# Refining a minibinder against a phage protein

A lone tryptophan stood out in the binding site of this phage protein, on a helical surface that mixed nonpolar side chains with charged ones. The binder was a three-helix protein of 70 residues. All structures here were computed, and every verdict on binding was a prediction drawn from the modelled interface, not a measurement.

Target sequence: MDIYQYMARLKPRERTYAERESSMFYVYIHELVTSELIKRKLITRKSMQFVISYTTHGNKTRAYQETHPMASKRTANVNAHKYYKRFDVYVAQSITMYLVHKSRLELAWAVKDINKIGIERYVNQLIQEIWKGKI

Starting binder: MFAKKALRKEFDKLLDEAKKAIKEYHKKGIAGRKKFVEALDKLLTFAEKNISPDDFFDLLEFLVLLYKSQ

In silico complex, binder last:
Amino acid sequence: MDIYQYMARLKPRERTYAERESSMFYVYIHELVTSELIKRKLITRKSMQFVISYTTHGNKTRAYQETHPMASKRTANVNAHKYYKRFDVYVAQSITMYLVHKSRLELAWAVKDINKIGIERYVNQLIQEIWKGKI
Amino acid sequence: MFAKKALRKEFDKLLDEAKKAIKEYHKKGIAGRKKFVEALDKLLTFAEKNISPDDFFDLLEFLVLLYKSQ
């Protein structure tokens, strides 16, 4: 499909993004926010991967195993709860849950905002909103 | 959408790269996520600066259609 034909034929409508698959918007925002938080040393890729796994299935031990493949099941069972309590995991989970609860329309506007103000300013606003600047 | 030939050329390049990244993301899943997001970000950053808000949301809709058609 030619983008120029698409743009020329479609007129703006009250088409809501809420009726469309939002996974593209979520993945875009979540990855950009994750990369910025890693740059700021607030989280690690591993801590976010743990959160993604945990958020998917609700099992701390399994999420620990999936992010620490050299750990035995016994080690994961002992360590998972303590790992879950880490500050970087807390930050990663807070961001992930904040974004998971956004509507498809809210995510579309967030995409526009990120591209207008840049990821650094967008993440500053998230930190202020979620933690009132405390982190 | 673009009056200037140079802007259209850059947009076409960025759009082609986003299309390739969407295909790779569908093939690779999580392994292609970062590259997919990077390609989209380059395109959308360019678009935000150079096209109207209405056209920007139309571009997002077009990208969703491409994403779903893979």
């Amino acid at each position: 499909m030619d983008i120029y034909q698409y743009m020329a034929r479609l007129k703006p409508r009250e088409r809501t993004y809420a009726e469309r698959e939002s996974s593209m918007f979520y993945v875009y925002i979540h990855e950009l926010v994750t990369s910025e938080l890693i740059k700021r040393k607030l989280i690690t890729r591993k801590s976010m991967q743990f959160v993604i796994s945990y958020t998917t299935h609700g099992n701390k031990t399994r999420a620990y195993q999936e992010t620490h493949p050299m750990a035995s099941k016994r080690t994961a069972n002992v360590n998972a709860h303590k790992y879950y309590k880490r500050f970087d995991v807390y930050v990663a989970q807070s961001i992930t849950m904040y974004l998971v609860h956004k509507s498809r329309l809210e995510l579309a506007w967030a995409v526009k905002d990120i591209n207008k103000i840049g990821i650094e300013r967008y993440v500053n606003q998230l930190i202020q909103e979620i933690w009132k600047g405390k982190i | 959408m673009f009056a200037k030939k140079a802007l259209r050329k850059e947009f076409d390049k960025l759009l082609d790269e986003a299309k390739k990244a969407i295909k790779e993301y569908h093939k690779k899943g999580i392994a292609g996520r970062k590259k997919f997001v990077e390609a989209l970000d380059k395109l959308l950053t360019f678009a935000e600066k150079n096209i109207s808000p209405d056209d920007f949301f139309d571009l997002l809709e077009f990208l969703v259609l491409l994403y779903k058609s893979q």

At the start, the binder's first helix rested near the target's N-terminus. Its second ran from target Val27 and Tyr28 to Asn115, and its third covered target Met24, Phe25, Trp109 and Lys112. Each candidate was made from, and compared with, the best design so far, called the parent.

## 1. F57P

F57P scored below the parent and was dropped. Binder Phe57, in the third helix, had rested against target Ala108, Trp109 and Lys112, whereas the candidate could not be placed reliably. Proline offers no aromatic surface and lacks a backbone NH for helical hydrogen bonding, and either loss may have mattered.

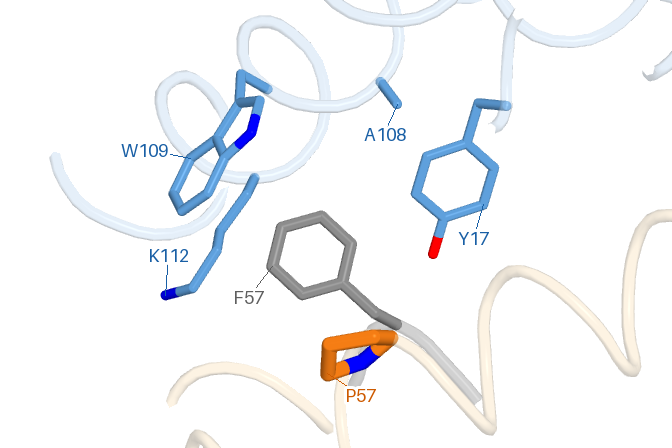
F57P laid onto the parent's pose, with the old side chain in gray, the new in orange, and target Tyr17, Ala108, Trp109 and Lys112 in blue. Throughout, dashed lines are the polar contacts of just the one model drawn; the text goes by what most predictions agree on, which may be fewer bonds.

## 2. Y67W

Y67W was more likely to bind, by the model, and became the parent. Both rings at this third-helix position lay against target Met24, though the broader indole may have covered it better. Elsewhere, binder Arg33 gained packing with target Glu31, while binder Phe56 left target Asn115.

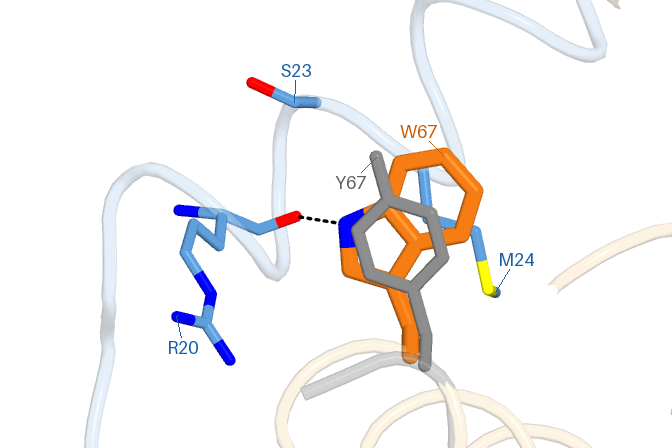
Y67W beside target Arg20, Ser23 and Met24.

## 3. V37Y

V37Y scored far below the parent. Binder Val37, in the second helix, had nestled among target Val27, Tyr28, Glu31 and Leu32, and with tyrosine no dependable complex emerged. A space that suited a small branched side chain probably had no room for a ring.

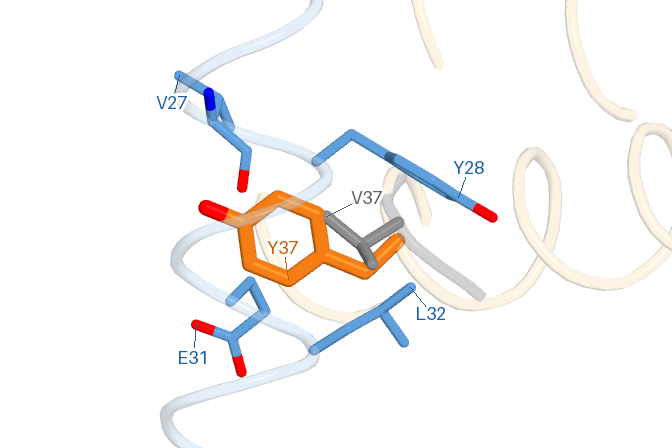
V37Y on the parent's pose, among target Val27, Tyr28, Glu31 and Leu32.

## 4. W67L

With W67L, the model made binding far less likely. Binder Trp67 had leaned on target Met24, but the leucine candidate had no trustworthy pose. Leucine is ordinarily a reasonable partner for methionine, so that contact alone did not explain the fall. Tryptophan stayed.

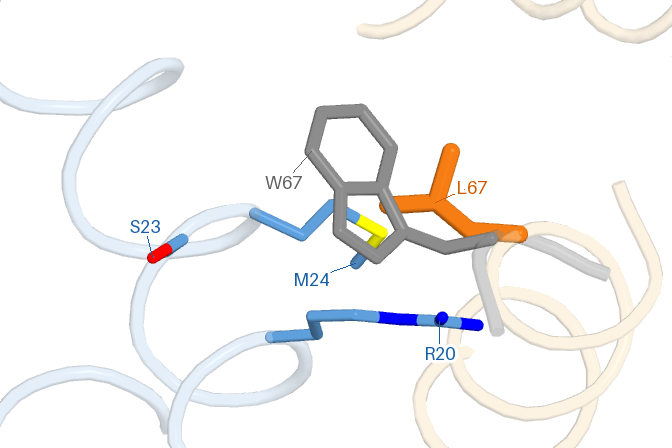
W67L on the parent's pose, near target Arg20, Ser23 and Met24.

## 5. F57G+L60I

F57G+L60I scored far below the parent, and its placement was uncertain. In the third helix, binder Phe57 had covered target Ala108, Trp109 and Lys112, while binder Leu60 met target Phe25 and Val111. Glycine removes a side chain and loosens a helix, and isoleucine moves bulk toward the backbone. Either replacement could have been responsible.

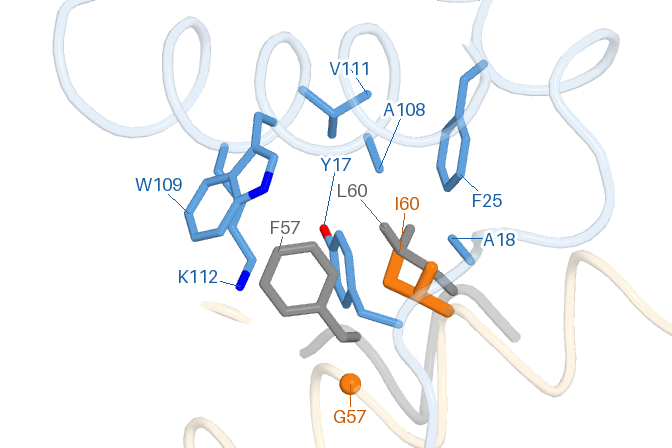
F57G+L60I with target residues including Phe25, Ala108, Trp109, Val111 and Lys112.

## 6. L59F

The parent scored above L59F and was kept. Binder Leu59, in the third helix, had only grazed target Ile3 and Met7, and phenylalanine settled onto Ile3. Other packing appeared too, but binder Met1 lost target Tyr4 and binder Phe62 lost target Asp2. The larger ring may have disturbed its neighbours.

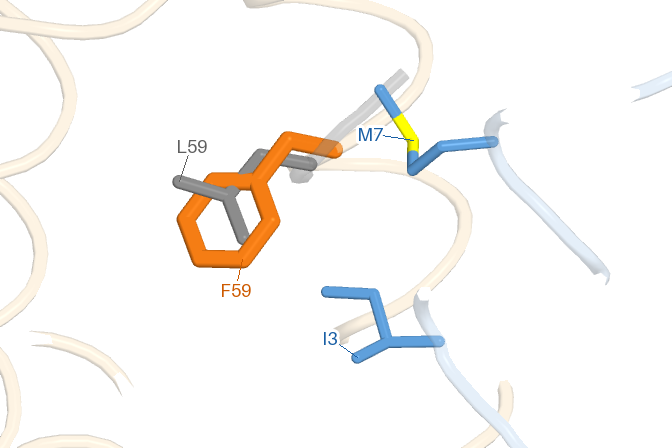
L59F next to target Ile3 and Met7.

## 7. R33Q+V37K

R33Q+V37K was far less likely to bind, by the model, which found no convincing pose. In the second helix, binder Arg33 had formed a hydrogen bond with target His30 and a salt bridge with target Glu31. Glutamine removed that charge, while lysine put a long, charged chain where binder Val37 had fitted against target Tyr28 and Leu32. Their effects could not be separated.

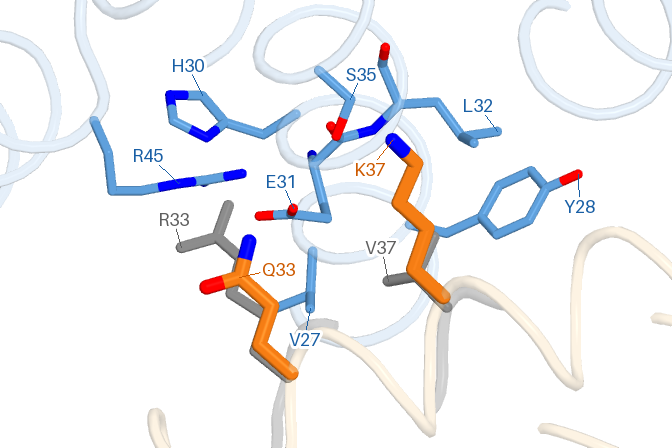
R33Q+V37K on the parent's pose, with target residues including Val27, Tyr28, His30, Glu31 and Leu32.

## 8. K34R+L65M

K34R+L65M scored above the parent, and both replacements were carried forward. Binder Lys34, in the second helix, had no consistent partner, and arginine there sat near the like charge of target Arg45. In the third helix, binder Leu65 had touched target Tyr6, but methionine held no lasting contact. These contacts did not explain the gain, and neither replacement could be credited alone.

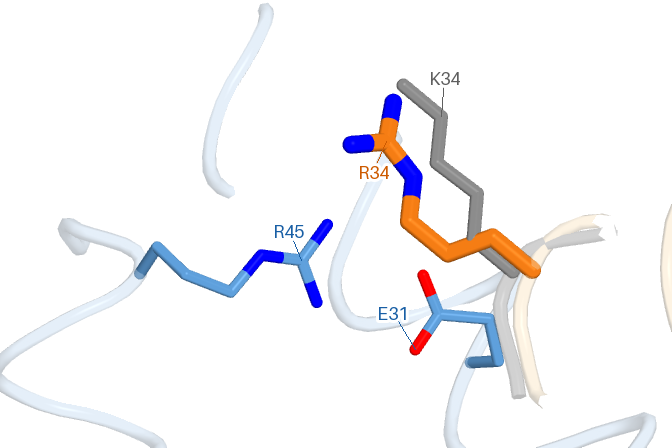
K34R near target Glu31 and Arg45.

## 9. L40S+L44V

L40S+L44V fell far below the parent in the model and could not be positioned with confidence. Both second-helix leucines had pressed against target Tyr28. Serine is small and polar, and valine is shorter than leucine, so together they probably stripped nonpolar cover from that ring.

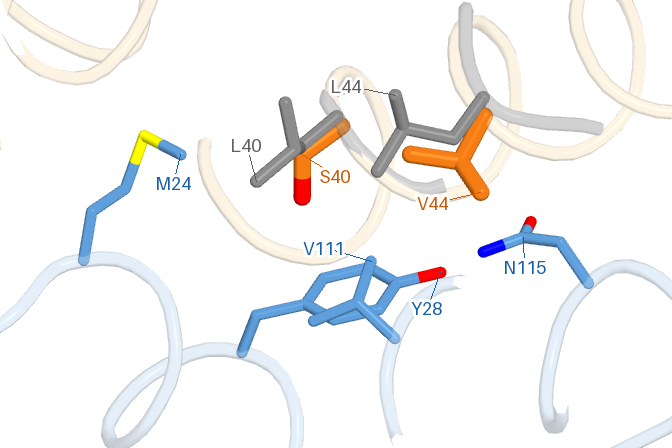
L40S+L44V on the parent's pose, with target Met24, Tyr28, Val111 and Asn115.

## 10. F62Y

F62Y made binding less likely, by the model. In this parent, Phe62 of the third helix no longer held a stable target contact. Tyrosine formed hydrogen bonds with the backbone of target Met1 and Ile3 and lay against Asp2, Ile3 and Tyr6. Bonds to a possibly mobile chain end may not have repaid the cost of taking a hydroxyl out of water.

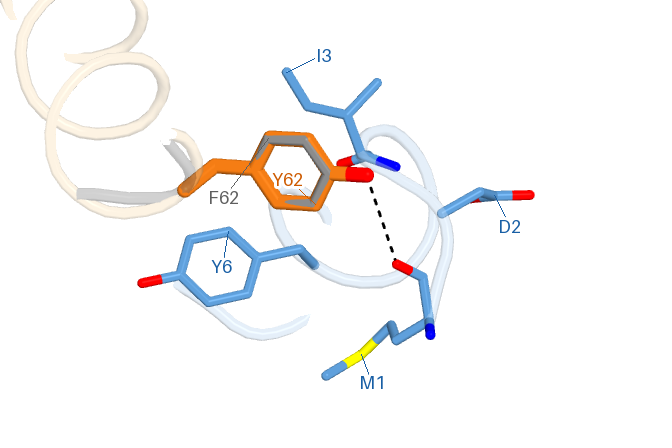
F62Y with target Met1, Asp2, Ile3 and Tyr6, the parent laid onto the candidate's pose.

## 11. D41T

D41T scored far above the parent and took its place. Binder Asp41, in the second helix, had both packed against target Tyr28 and formed a hydrogen bond with it. Threonine kept the bond without the charge, which plausibly suited the nonpolar surroundings better. Binder Phe36 also reached Tyr28, and binder Leu44 reached target Asn115, although binder Arg33 lost its hydrogen bond and salt bridge.

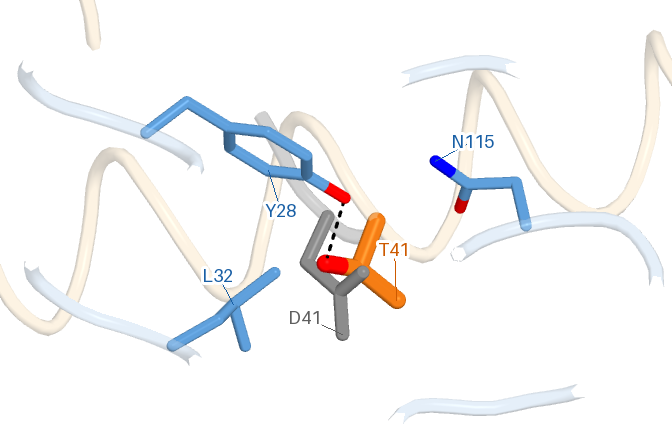
D41T beside target Tyr28, Leu32 and Asn115.

## 12. F36H

F36H scored below the new parent. Binder Phe36, in the second helix, had spanned target Met24, Val27 and Tyr28, whereas histidine only brushed Met24. Binder Leu40 also slipped off that methionine. A polar ring may have been a poor match for this greasy patch.

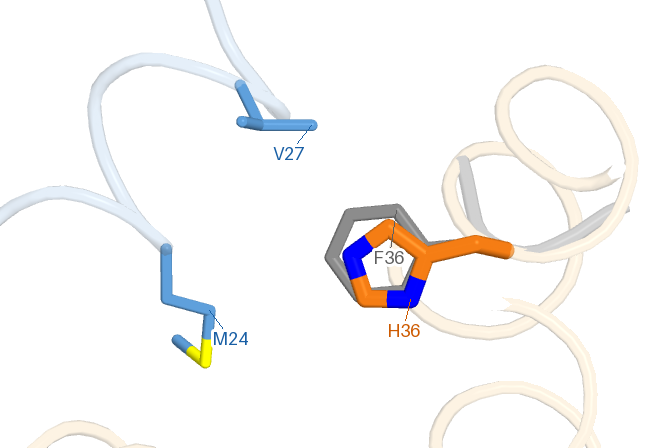
F36H near target Met24 and Val27, with the parent laid onto the candidate's pose.

## 13. F36A

F36A scored about level with the parent, which was retained. Alanine gave up the ring's contacts with target Met24, Val27 and Tyr28, while binder Leu44 picked up Tyr28 and binder Arg34 met target Glu31. Since the ring was dispensable, histidine's penalty more likely came from what it introduced than from lost packing.

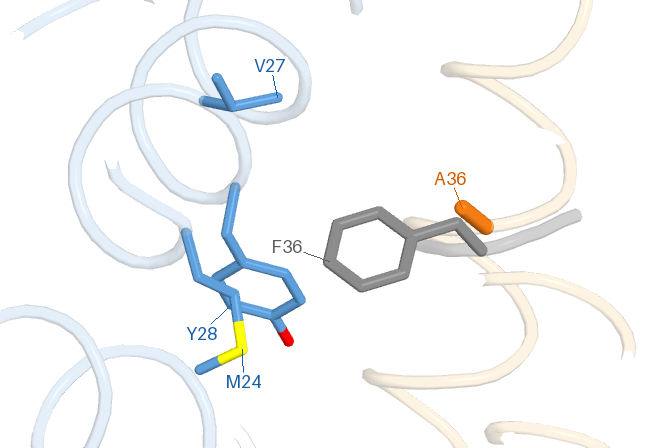
F36A with target Met24, Val27 and Tyr28.

## 14. E48N+F57D

By the model, E48N+F57D was less likely to bind. Binder Glu48, in the second helix, had lain along target Lys112, Asn115 and Lys116, forming a salt bridge with Lys112, but asparagine merely skimmed Asn115. Binder Asp57 formed its own bridge to Lys112, at the cost of the phenylalanine's packing around target Trp109. Relocating the salt bridge apparently did not cover the combined losses.

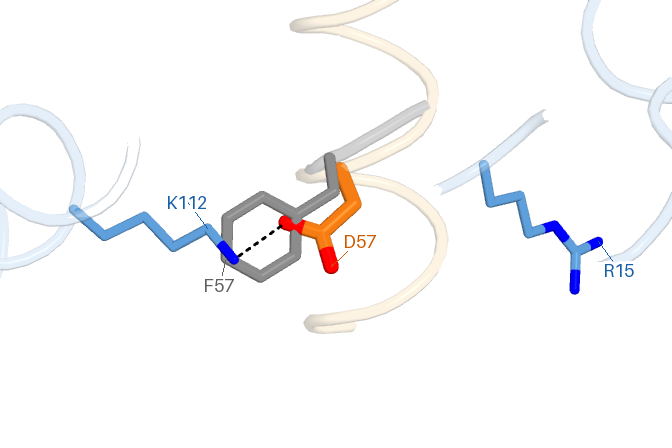
F57D near target Arg15 and Lys112, with the parent laid onto the candidate's pose.

## 15. T45N

T45N left predicted binding essentially unchanged and was not adopted. Threonine and asparagine at this second-helix position made the same kinds of hydrogen bond to target Asn115, including a backbone bond. Either small polar side chain seemed able to do the job.

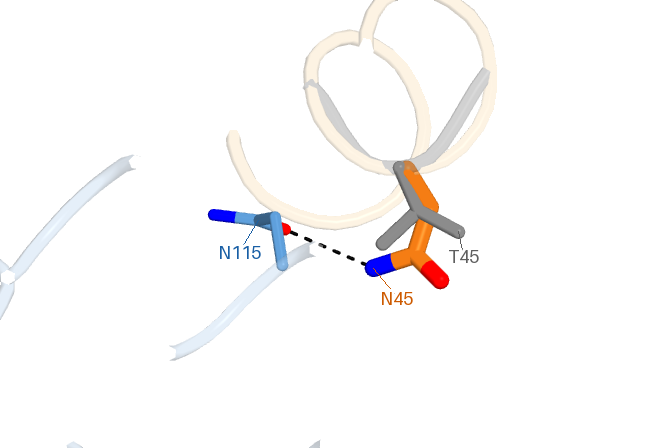
T45N beside target Asn115, with the parent laid onto the candidate's pose.

## 16. F36M+P53V

F36M+P53V roughly tied with the parent, so neither replacement was kept. Binder Met36 only grazed target Val27, giving up the ring's wider coverage. In the third helix, valine touched target Lys112 as binder Pro53 had. Binder Arg33 regained its salt bridge to target Glu31, so gains may have offset losses.

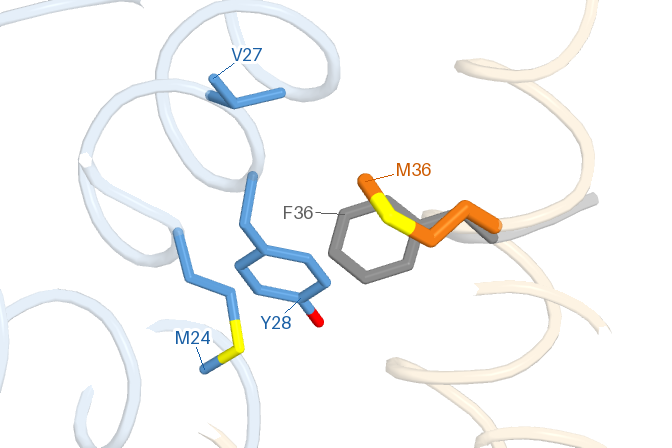
F36M with target Met24, Val27 and Tyr28.

## 17. E48S

E48S scored far below the parent. Binder Glu48 had reached target Lys112, Asn115 and Lys116, while serine kept hold of none of them. It was probably too short to cross the gap, and it had no charge to pair with the lysines.

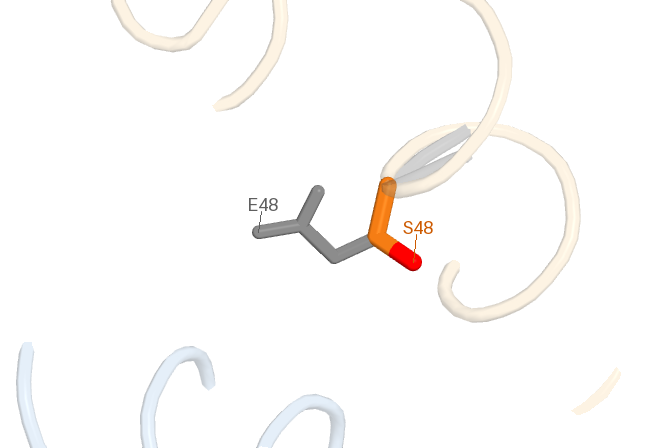
E48S with the parent laid onto the candidate's pose and no target residue near enough to draw.

## 18. W67D

W67D was about as likely to bind as the parent, by the model, and was not adopted. In this parent, Trp67 covered target Ser23, Met24 and Val27 and formed a hydrogen bond with the backbone of Ser22. Aspartate kept only Met24, while binder Ile22 also reached that residue and binder Arg33 bridged to target Glu31. The contacts did not explain why aspartate was tolerated when leucine, in an earlier parent, was not.

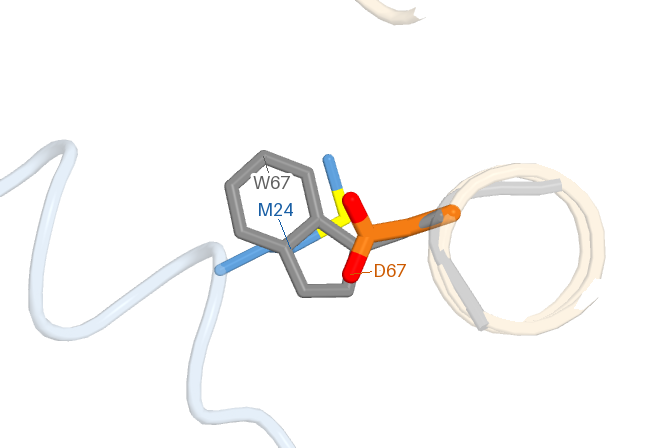
W67D beside target Met24, with the parent laid onto the candidate's pose.

## 19. E48N

E48N on its own scored below the parent. Asparagine formed a hydrogen bond with target Lys112 and touched Lys116, but the glutamate's salt bridge was gone, as was the backbone bond between binder Thr45 and target Asn115. This partial grip may explain why asparagine cost less than serine. It also meant that the fall in candidate 14 could not be pinned on F57D.

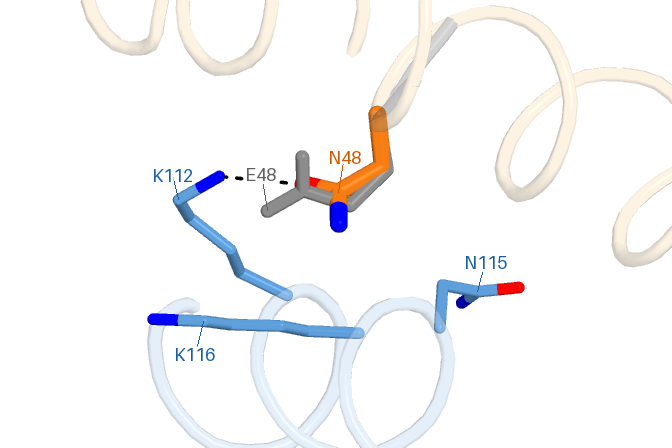
E48N with target Lys112, Asn115 and Lys116, the parent laid onto the candidate's pose.

## The resulting design

The best design was candidate 11, which carried K34R+D41T+L65M+Y67W and scored far above the starting binder, with a confidently predicted interface.

Final binder: MFAKKALRKEFDKLLDEAKKAIKEYHKKGIAGRRKFVEALTKLLTFAEKNISPDDFFDLLEFLVMLWKSQ

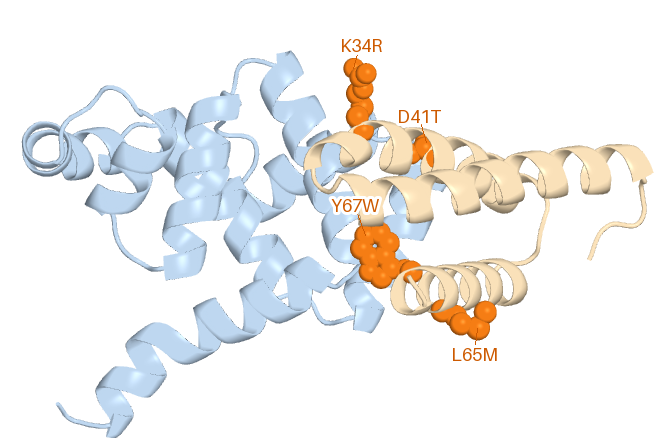
The whole final complex, with the target in pale blue, the binder in pale orange and the side chains that differ from the start as orange spheres.

## What this target wanted from a binder

Around target Met24, Val27 and Tyr28, the predictions favored close-fitting, uncharged side chains. Binder position 41 did far better with threonine than aspartate as the hydrogen-bond partner of Tyr28, and position 37 preferred compact valine to a bulky ring. Binder Leu40 and Leu44 appeared worth keeping, as did Leu60 against target Phe25 and Val111, though each was replaced only as part of a pair. Tryptophan was favored over tyrosine and leucine at binder position 67, but the tie with aspartate ruled out a simple rule about size.

Around target Trp109, Lys112 and Asn115, the predictions favored a long, negatively charged side chain at binder position 48 and accepted either threonine or asparagine at 45. Binder Phe57 supplied the packing against Trp109, and every candidate without it scored lower, although only proline was tried there alone.

The predictions argued against shortening and neutralizing binder Glu48, crowding position 37, putting a helix breaker at 57 or placing histidine at 36. They also gave no reward for extra contacts from binder positions 59 and 62 to the target's N-terminus.